# Designing a minibinder against a Bdellovibrionales nucleoid-associated protein

The target is the nucleoid-associated protein A2X86_05600 from Bdellovibrionales, or possibly one domain of it. The site takes in its N-terminal helical stretch, a later helix and the C-terminal tail, all rich in methionine and leucine.

Target sequence: MTKNLNSLLKQAQQMQQKMTILQKELETREIEVSSGGGMIKIKINGKQQILGLKINKECVDVNDMDTLEDLLKTSINQAVKDSQEMVSQAMSKVTGGMSIPGLF

Starting binder, 86 residues: SEEEELKAQLLEFVRQQALIYFKDQGLSEEEQQENLPLVLKAGKKVINSNDMKKITNFVFYIVYARVAGVDIKKFRKTILEFDAAN

Backbone model:
């Protein structure tokens, strides 16, 4: 028991340290999502903060704002999804790559 | 004994992670102290079960909840499930 408890304590401390470093990295890790053939570009980070939005003037028709609004909504939703997947993959590496006695 | 000292160190680790988690969730210091007994009660039961799989799952969940920012209501529910299972 004592050997397994000591190993668990060390692994928990190591996991906490690795996840803290990962969290700081994710705050600055950026991804770019484009929609409408590149007409909308969004930069987002791992905290789901939108860091940039670029709209190509060629997709703007003042007589058809519904198309622009739909394109923006699609682009924003995709950026959020991609950010969530990036975070999920990073967390999986920390939890799924660690050999922890007794976890399985 | 060495085993009891390690169990105490593990419980203290859990305590520290839970307090950081509560602070990150925006709880006041008073709210943190009101909610801490829930975690420590479950932690004491799990650690004293001598079931390394249960102990590992509990400790791992605490660290995960803190870093991933698990919602406080879901966190409380999960802690109660750990308490009830032991």
């Amino acid at each position: 028991m004592t050997k397994n408890l000591n190993s668990l304590l060390k692994q928990a401390q190591q996991m906490q340290q690795k996840m803290t470093i990962l969290q700081k990295e994710l705050e600055t890790r950026e991804i770019e999502v484009s929609s409408g053939g590149g007409m909308i570009k969004i930069k987002i980070n791992g905290k789901q903060q939108i860091l940039g939005l670029k709209i190509n003037k060629e997709c703007v028709d003042v007589n058809d704002m519904d198309t622009l609004e739909d394109l923006l909504k699609t682009s924003i939703n995709q950026a959020v999804k991609d950010s969530q997947e990036m975070v999920s993959q990073a967390m999986s590496k920390v939890t799924g790559g660690m050999s922890i006695p007794g976890l399985f | 004994s060495e085993e009891e000292e390690l169990k105490a160190q593990l419980l203290e680790f859990v305590r520290q992670q839970a307090l950081i988690y509560f602070k990150d969730q925006g709880l006041s210091e008073e709210e943190q102290q009101e909610n801490l007994p829930l975690v420590l009660k479950a932690g004491k039961k799990v650690i004293n079960s001598n079931d390394m799989k249960k102990i590992t799952n509990f400790v791992f969940y605490i660290v995960y909840a803190r870093v991933a920012g698990v919602d406080i209501k879901k966190f409380r529910k999960t802690i109660l499930e750990f308490d009830a299972a032991n």

All structures and binding outcomes here come from computation, and none is measured in the lab. Each design is compared with the parent, the best binder up to that point.

## Helices 1 and 3 and their surroundings

N57D leaves predicted affinity about where it was. Asn57, in binder helix 3, only grazes target Leu103, and the aspartate grazes target Ser99 instead. So marginal a contact seems to tolerate a negative charge.

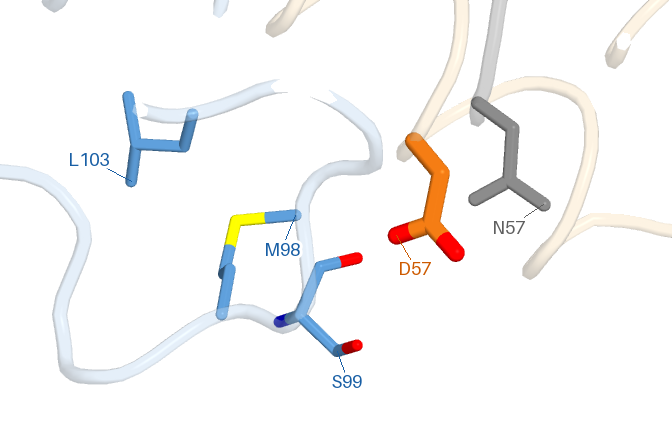
N57D beside target Met98, Ser99 and Leu103, with the old side chain gray, the new one orange and target residues blue. These views use one predicted model apiece and draw its polar contacts as dashes; the description keeps to bonds found in a majority of the models.

L6F/F13A brings a large predicted loss. In the parent's helix 1, Leu6 lies against target Thr2, Leu5 and Asn6, while Phe13 covers target Leu9, Ala12, Gln13 and Gln16. The new design has no reliable pose. Crowding at 6, the missing ring at 13, or both could be responsible.

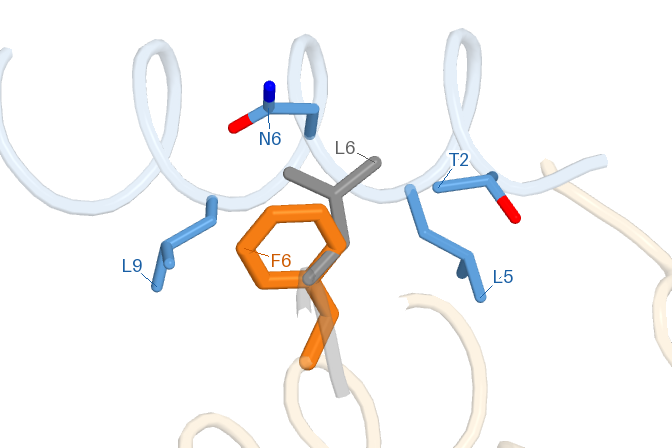
L6F with target Thr2, Leu5, Asn6 and Leu9.

With K7E, the modelled interaction hardly changes. Lysine and glutamate both rest on target Leu5, which suggests their carbon stems matter more than their charges. Binder Glu3 and Met52 lose touch with target Met1, while binder Tyr64 settles against target Met19.

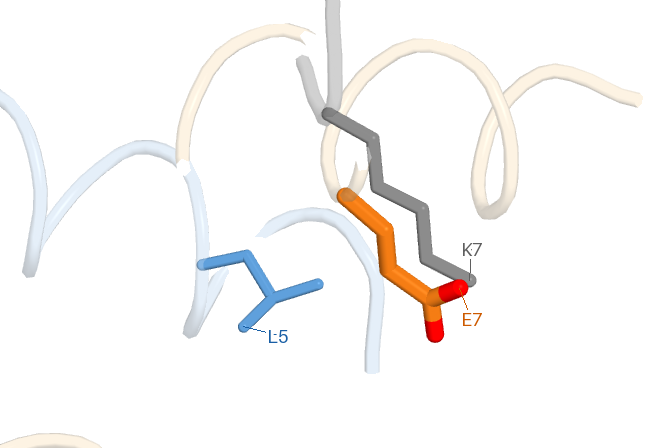
K7E next to target Leu5.

L80E gives neither a predicted gain nor a loss. This helix 4 position has no lasting target contact with either side chain.

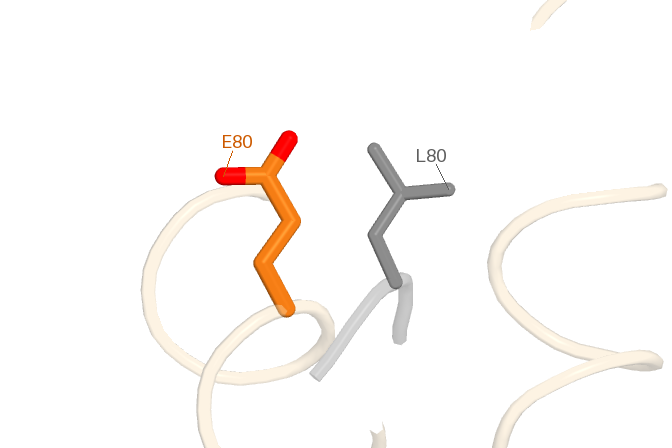
L80E, with no target residue near enough to draw.

For L10A/F60M, predicted affinity falls. The parent's Leu10, in helix 1, meets target Leu9, and its Phe60, in helix 3, meets target Met15 and Ile100. No dependable pose emerges afterwards. Both replacements trim hydrophobic surface, a plausible cause, but their effects cannot be separated.

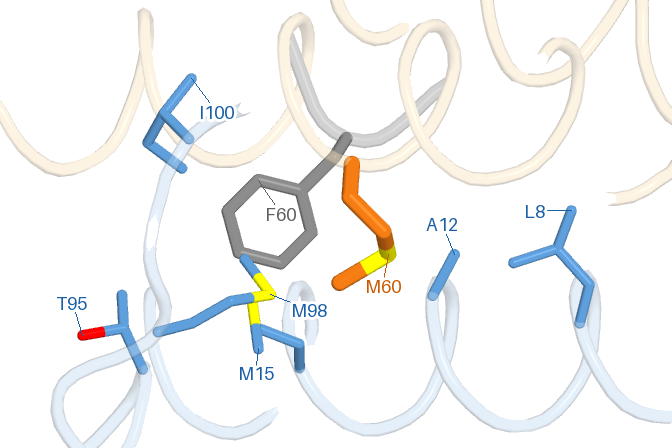
F60M among target Leu8, Ala12, Met15, Thr95, Met98 and Ile100.

N57D/F60L leaves the modelled interaction about as strong as before. Binder Leu60 keeps target Ile100 and trades Met15 for Leu8, Ala12 and Pro101, while Asp57 brushes target Pro101 and Gly102. Target Leu8 exchanges binder Met52 for Leu10, and binder Thr56 reaches target Pro101. With this repacking, an aromatic ring at 60 appears dispensable.

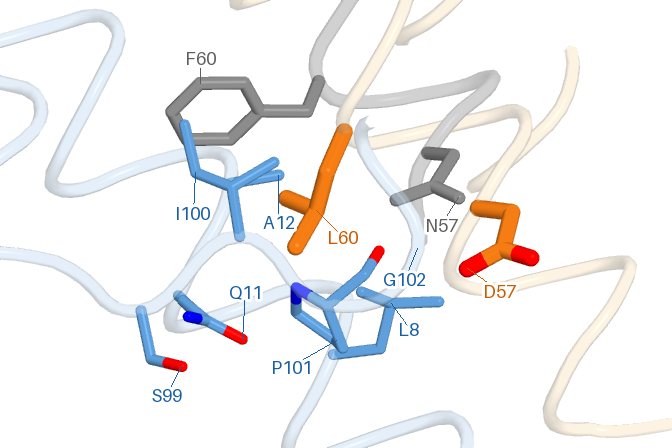
F60L and N57D with target Leu8, Gln11, Ala12 and Ser99 through Gly102.

Predicted affinity holds steady with N50V/T56S. Binder loop position 50 still touches target Met1, and Ser56 in helix 3 still meets target Leu8 without threonine's methyl group. Binder Tyr61 picks up target Gly102 and binder Val67 picks up Gln23, with no net benefit.

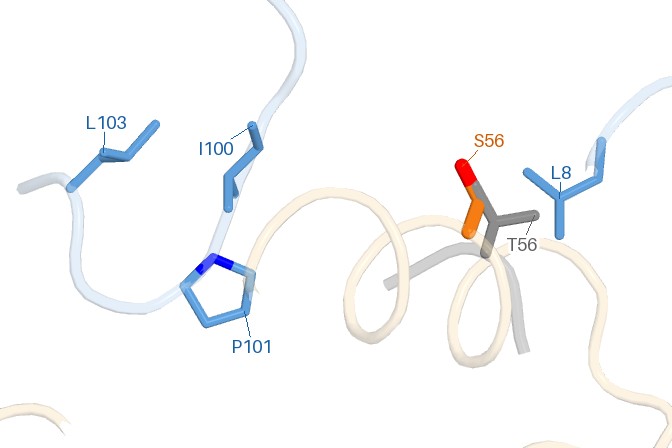
T56S near target Leu8, Ile100, Pro101 and Leu103.

K7D/F60L makes the modelled interaction weaker. The parent's Lys7 contacts target Leu5 and its Phe60 contacts target Met15 and Ile100, but the new pose is too uncertain to compare. Since Glu7 and Leu60 are each tolerated in other designs, suspicion falls on aspartate, which is short and a poor helix former, or on the combination.

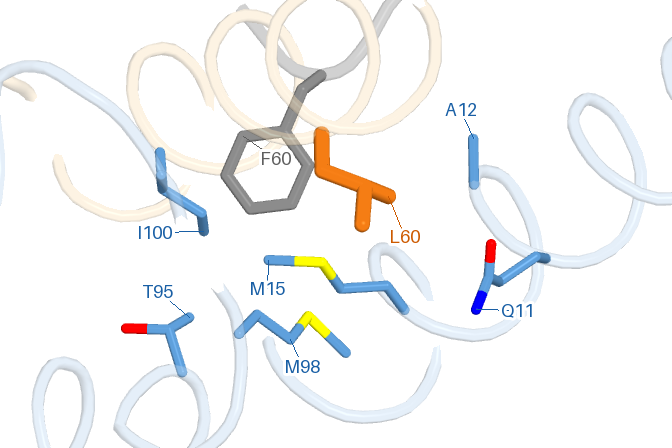
F60L with target Gln11, Ala12, Met15, Thr95, Met98 and Ile100.

## The far end of helix 3 and the supporting helices

I62L has little effect on predicted affinity. Although it sits in helix 3, neither isomer stays in contact with the target. The starting binder remains the parent.

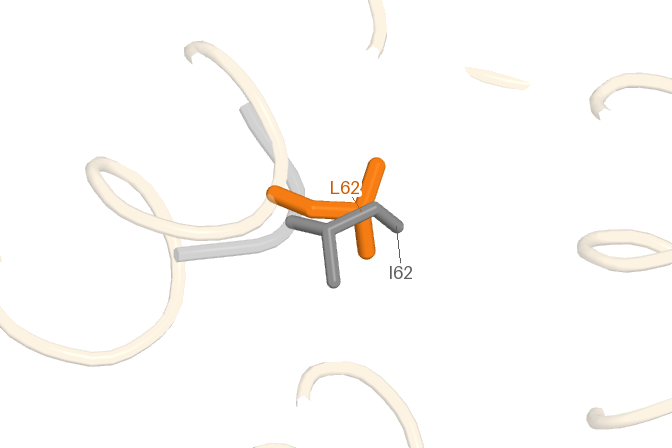
I62L, with no target residue in drawing range.

Y64F produces a large predicted gain. Binder Tyr64 only skims target Met15 and Met19, whereas Phe64 packs against both, plus Met91, Thr95, Met98, Ile100 and Leu103. Burying a hydroxyl without a hydrogen-bond partner is costly, so removing it probably lets the ring settle into this greasy pocket. Binder Tyr61 also engages target Gly102 and Leu103, and binder Asp24 forms a salt bridge with target Lys47. This design becomes the parent.

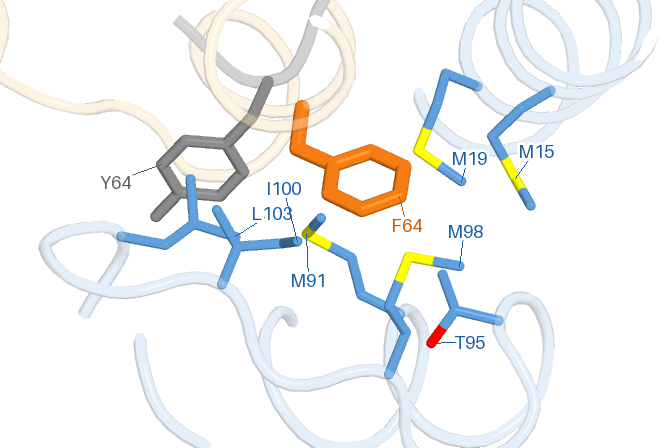
Y64F among target Met15, Met19, Met91, Thr95, Met98, Ile100 and Leu103.

With S49T, predicted affinity falls. This helix 2 position has no persistent target contact before or after, so the contacts offer no explanation. Threonine's branched side chain may suit the helix end less well.

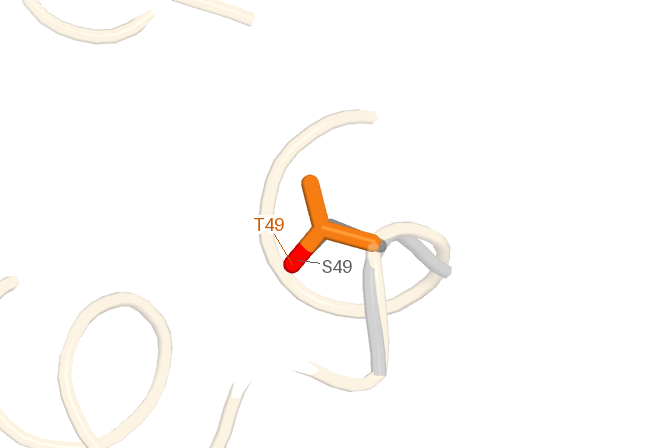
S49T, with no target residue close enough to show.

Y61E/R66M makes the modelled interaction much weaker. In helix 3, Tyr61 lies on target Ile100, Gly102 and Leu103, while Arg66 hydrogen-bonds to target Thr20 and Gln23. Glu61 loses hold of the tail, and Met66, lacking arginine's hydrogen-bond donors, just brushes Gln23. Binder Phe60, Phe64 and Val67 also lose target Met98, Met91 and Leu22, respectively. Either replacement could drive the loss, since each removes chemistry suited to its patch.

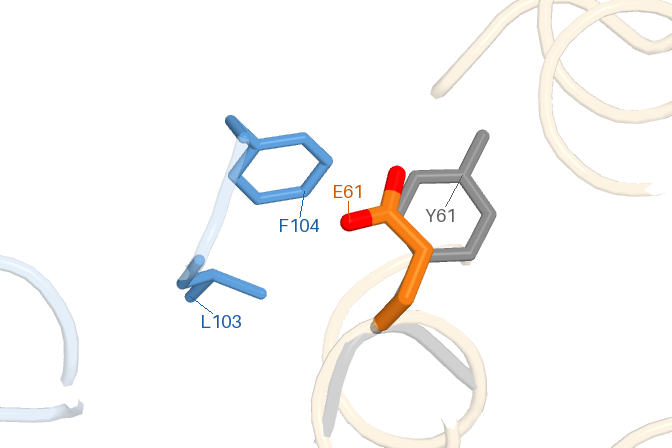
Y61E near target Leu103 and Phe104, with the old binder laid onto the new pose.

Predicted affinity rises with Q25K/I62L. Neither position 25, in helix 1, nor position 62 holds a target contact before or after, but binder Val67 gains target Gln23 and binder Ala68 gains target Met91. The effect is presumably indirect, perhaps a shift in how helix 3 sits. I62L alone is neutral on the earlier parent, which points to Lys25 or the pairing without settling it. Both replacements carry forward in the new parent.

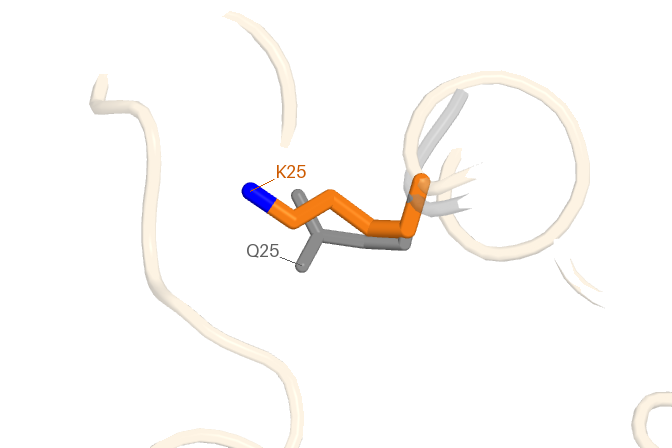
Q25K, with no target residue within drawing distance.

## Contacts along the target's first helix

V63M results in a predicted loss. Val63, in binder helix 3, fits against target Met15 and Gln16, and methionine keeps both while adding Ala12. However, binder Arg66 loses its hydrogen bond to target Thr20, and binder Val67 and Val70 lose target Gln23 and Leu103, respectively. The longer side chain may wedge the helices apart, costing more than its extra contact earns.

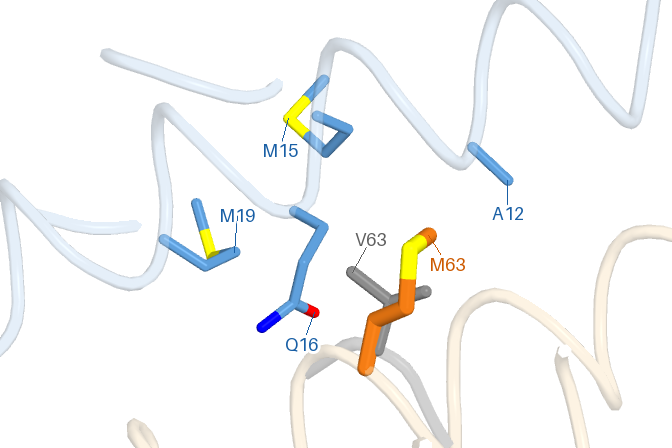
V63M with target Ala12, Met15, Gln16 and Met19.

Q9R leaves predicted affinity essentially level. In binder helix 1, arginine leans on target Leu9 just as glutamine does, and its charge finds no evident partner.

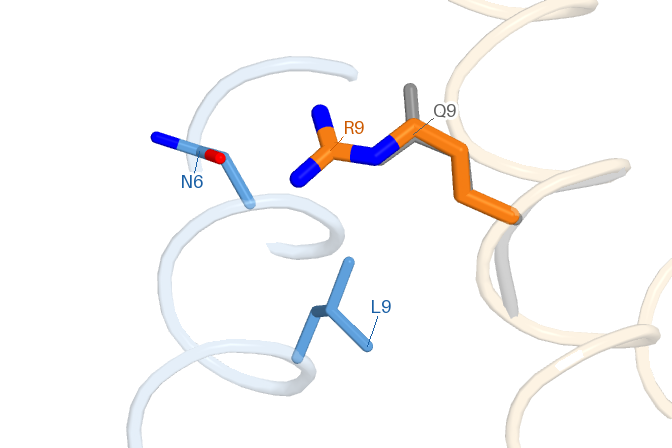
Q9R beside target Asn6 and Leu9.

The modelled interaction is also about unchanged with Q9I. Binder Ile9 keeps the same contact with target Leu9. Polar, charged and hydrophobic residues all fare alike here, suggesting a partly exposed edge position.

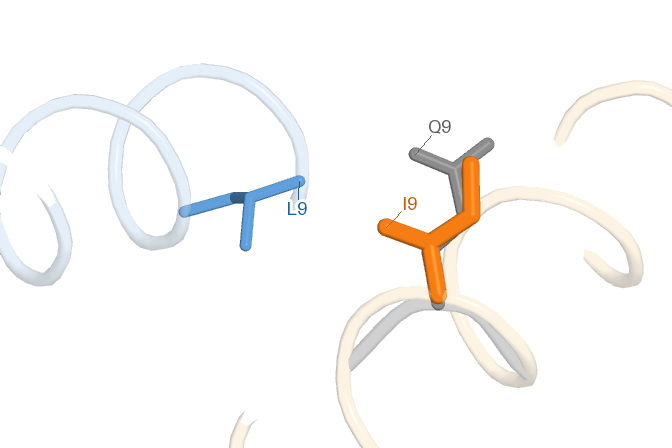
Q9I next to target Leu9.

## What this target wants from a binder

The best design overall carries Q25K/I62L/Y64F. It shows a large predicted gain over the start, and its interface is modelled with confidence.

Final binder: SEEEELKAQLLEFVRQQALIYFKDKGLSEEEQQENLPLVLKAGKKVINSNDMKKITNFVFYLVFARVAGVDIKKFRKTILEFDAAN

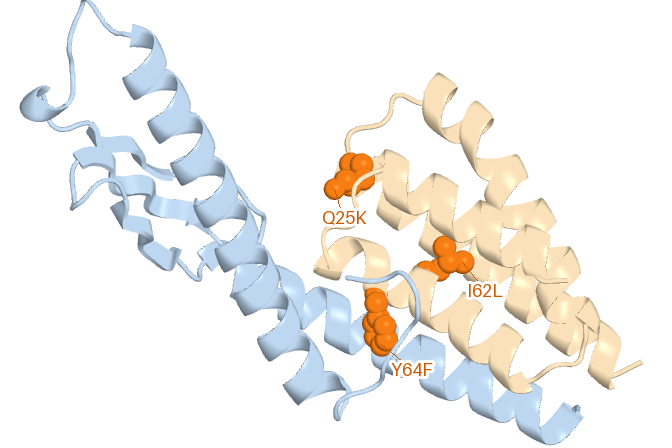
The whole final complex, with the target pale blue, the binder pale orange and side chains that differ from the start as orange spheres.

The predictions favor a hydrophobic face on binder helix 3, centered on phenylalanine rather than tyrosine at 64, in the pocket between the target's methionines and its tail. Binder Phe60, Tyr61, Val67 and Ala68 surround it, and compact valine does better than methionine at 63. Leucine can serve at 60, though that is seen only alongside Asp57 on the starting binder.

Along the target's first helix, the models favor keeping binder Leu6, Leu10 and Phe13, although the evidence comes from paired replacements. Binder Met52, Ile55 and Thr56 cover target Leu8. At the rim, polar partners fit: binder Arg66 bonds to target Thr20 and Gln23, binder Asp24 to target Gln23 and Lys47, and binder Lys74 to the backbone of target Phe104.

The predictions argue against trimming the hydrophobic contacts, lengthening residue 63, or giving up Tyr61 and Arg66 together. Binder positions 9, 57 and 80 tolerate the replacements tried, and position 7 accepts glutamate, with aspartate in doubt. Residues outside the interface can still matter, since the models prefer serine to threonine at 49 and favor Lys25 together with Leu62.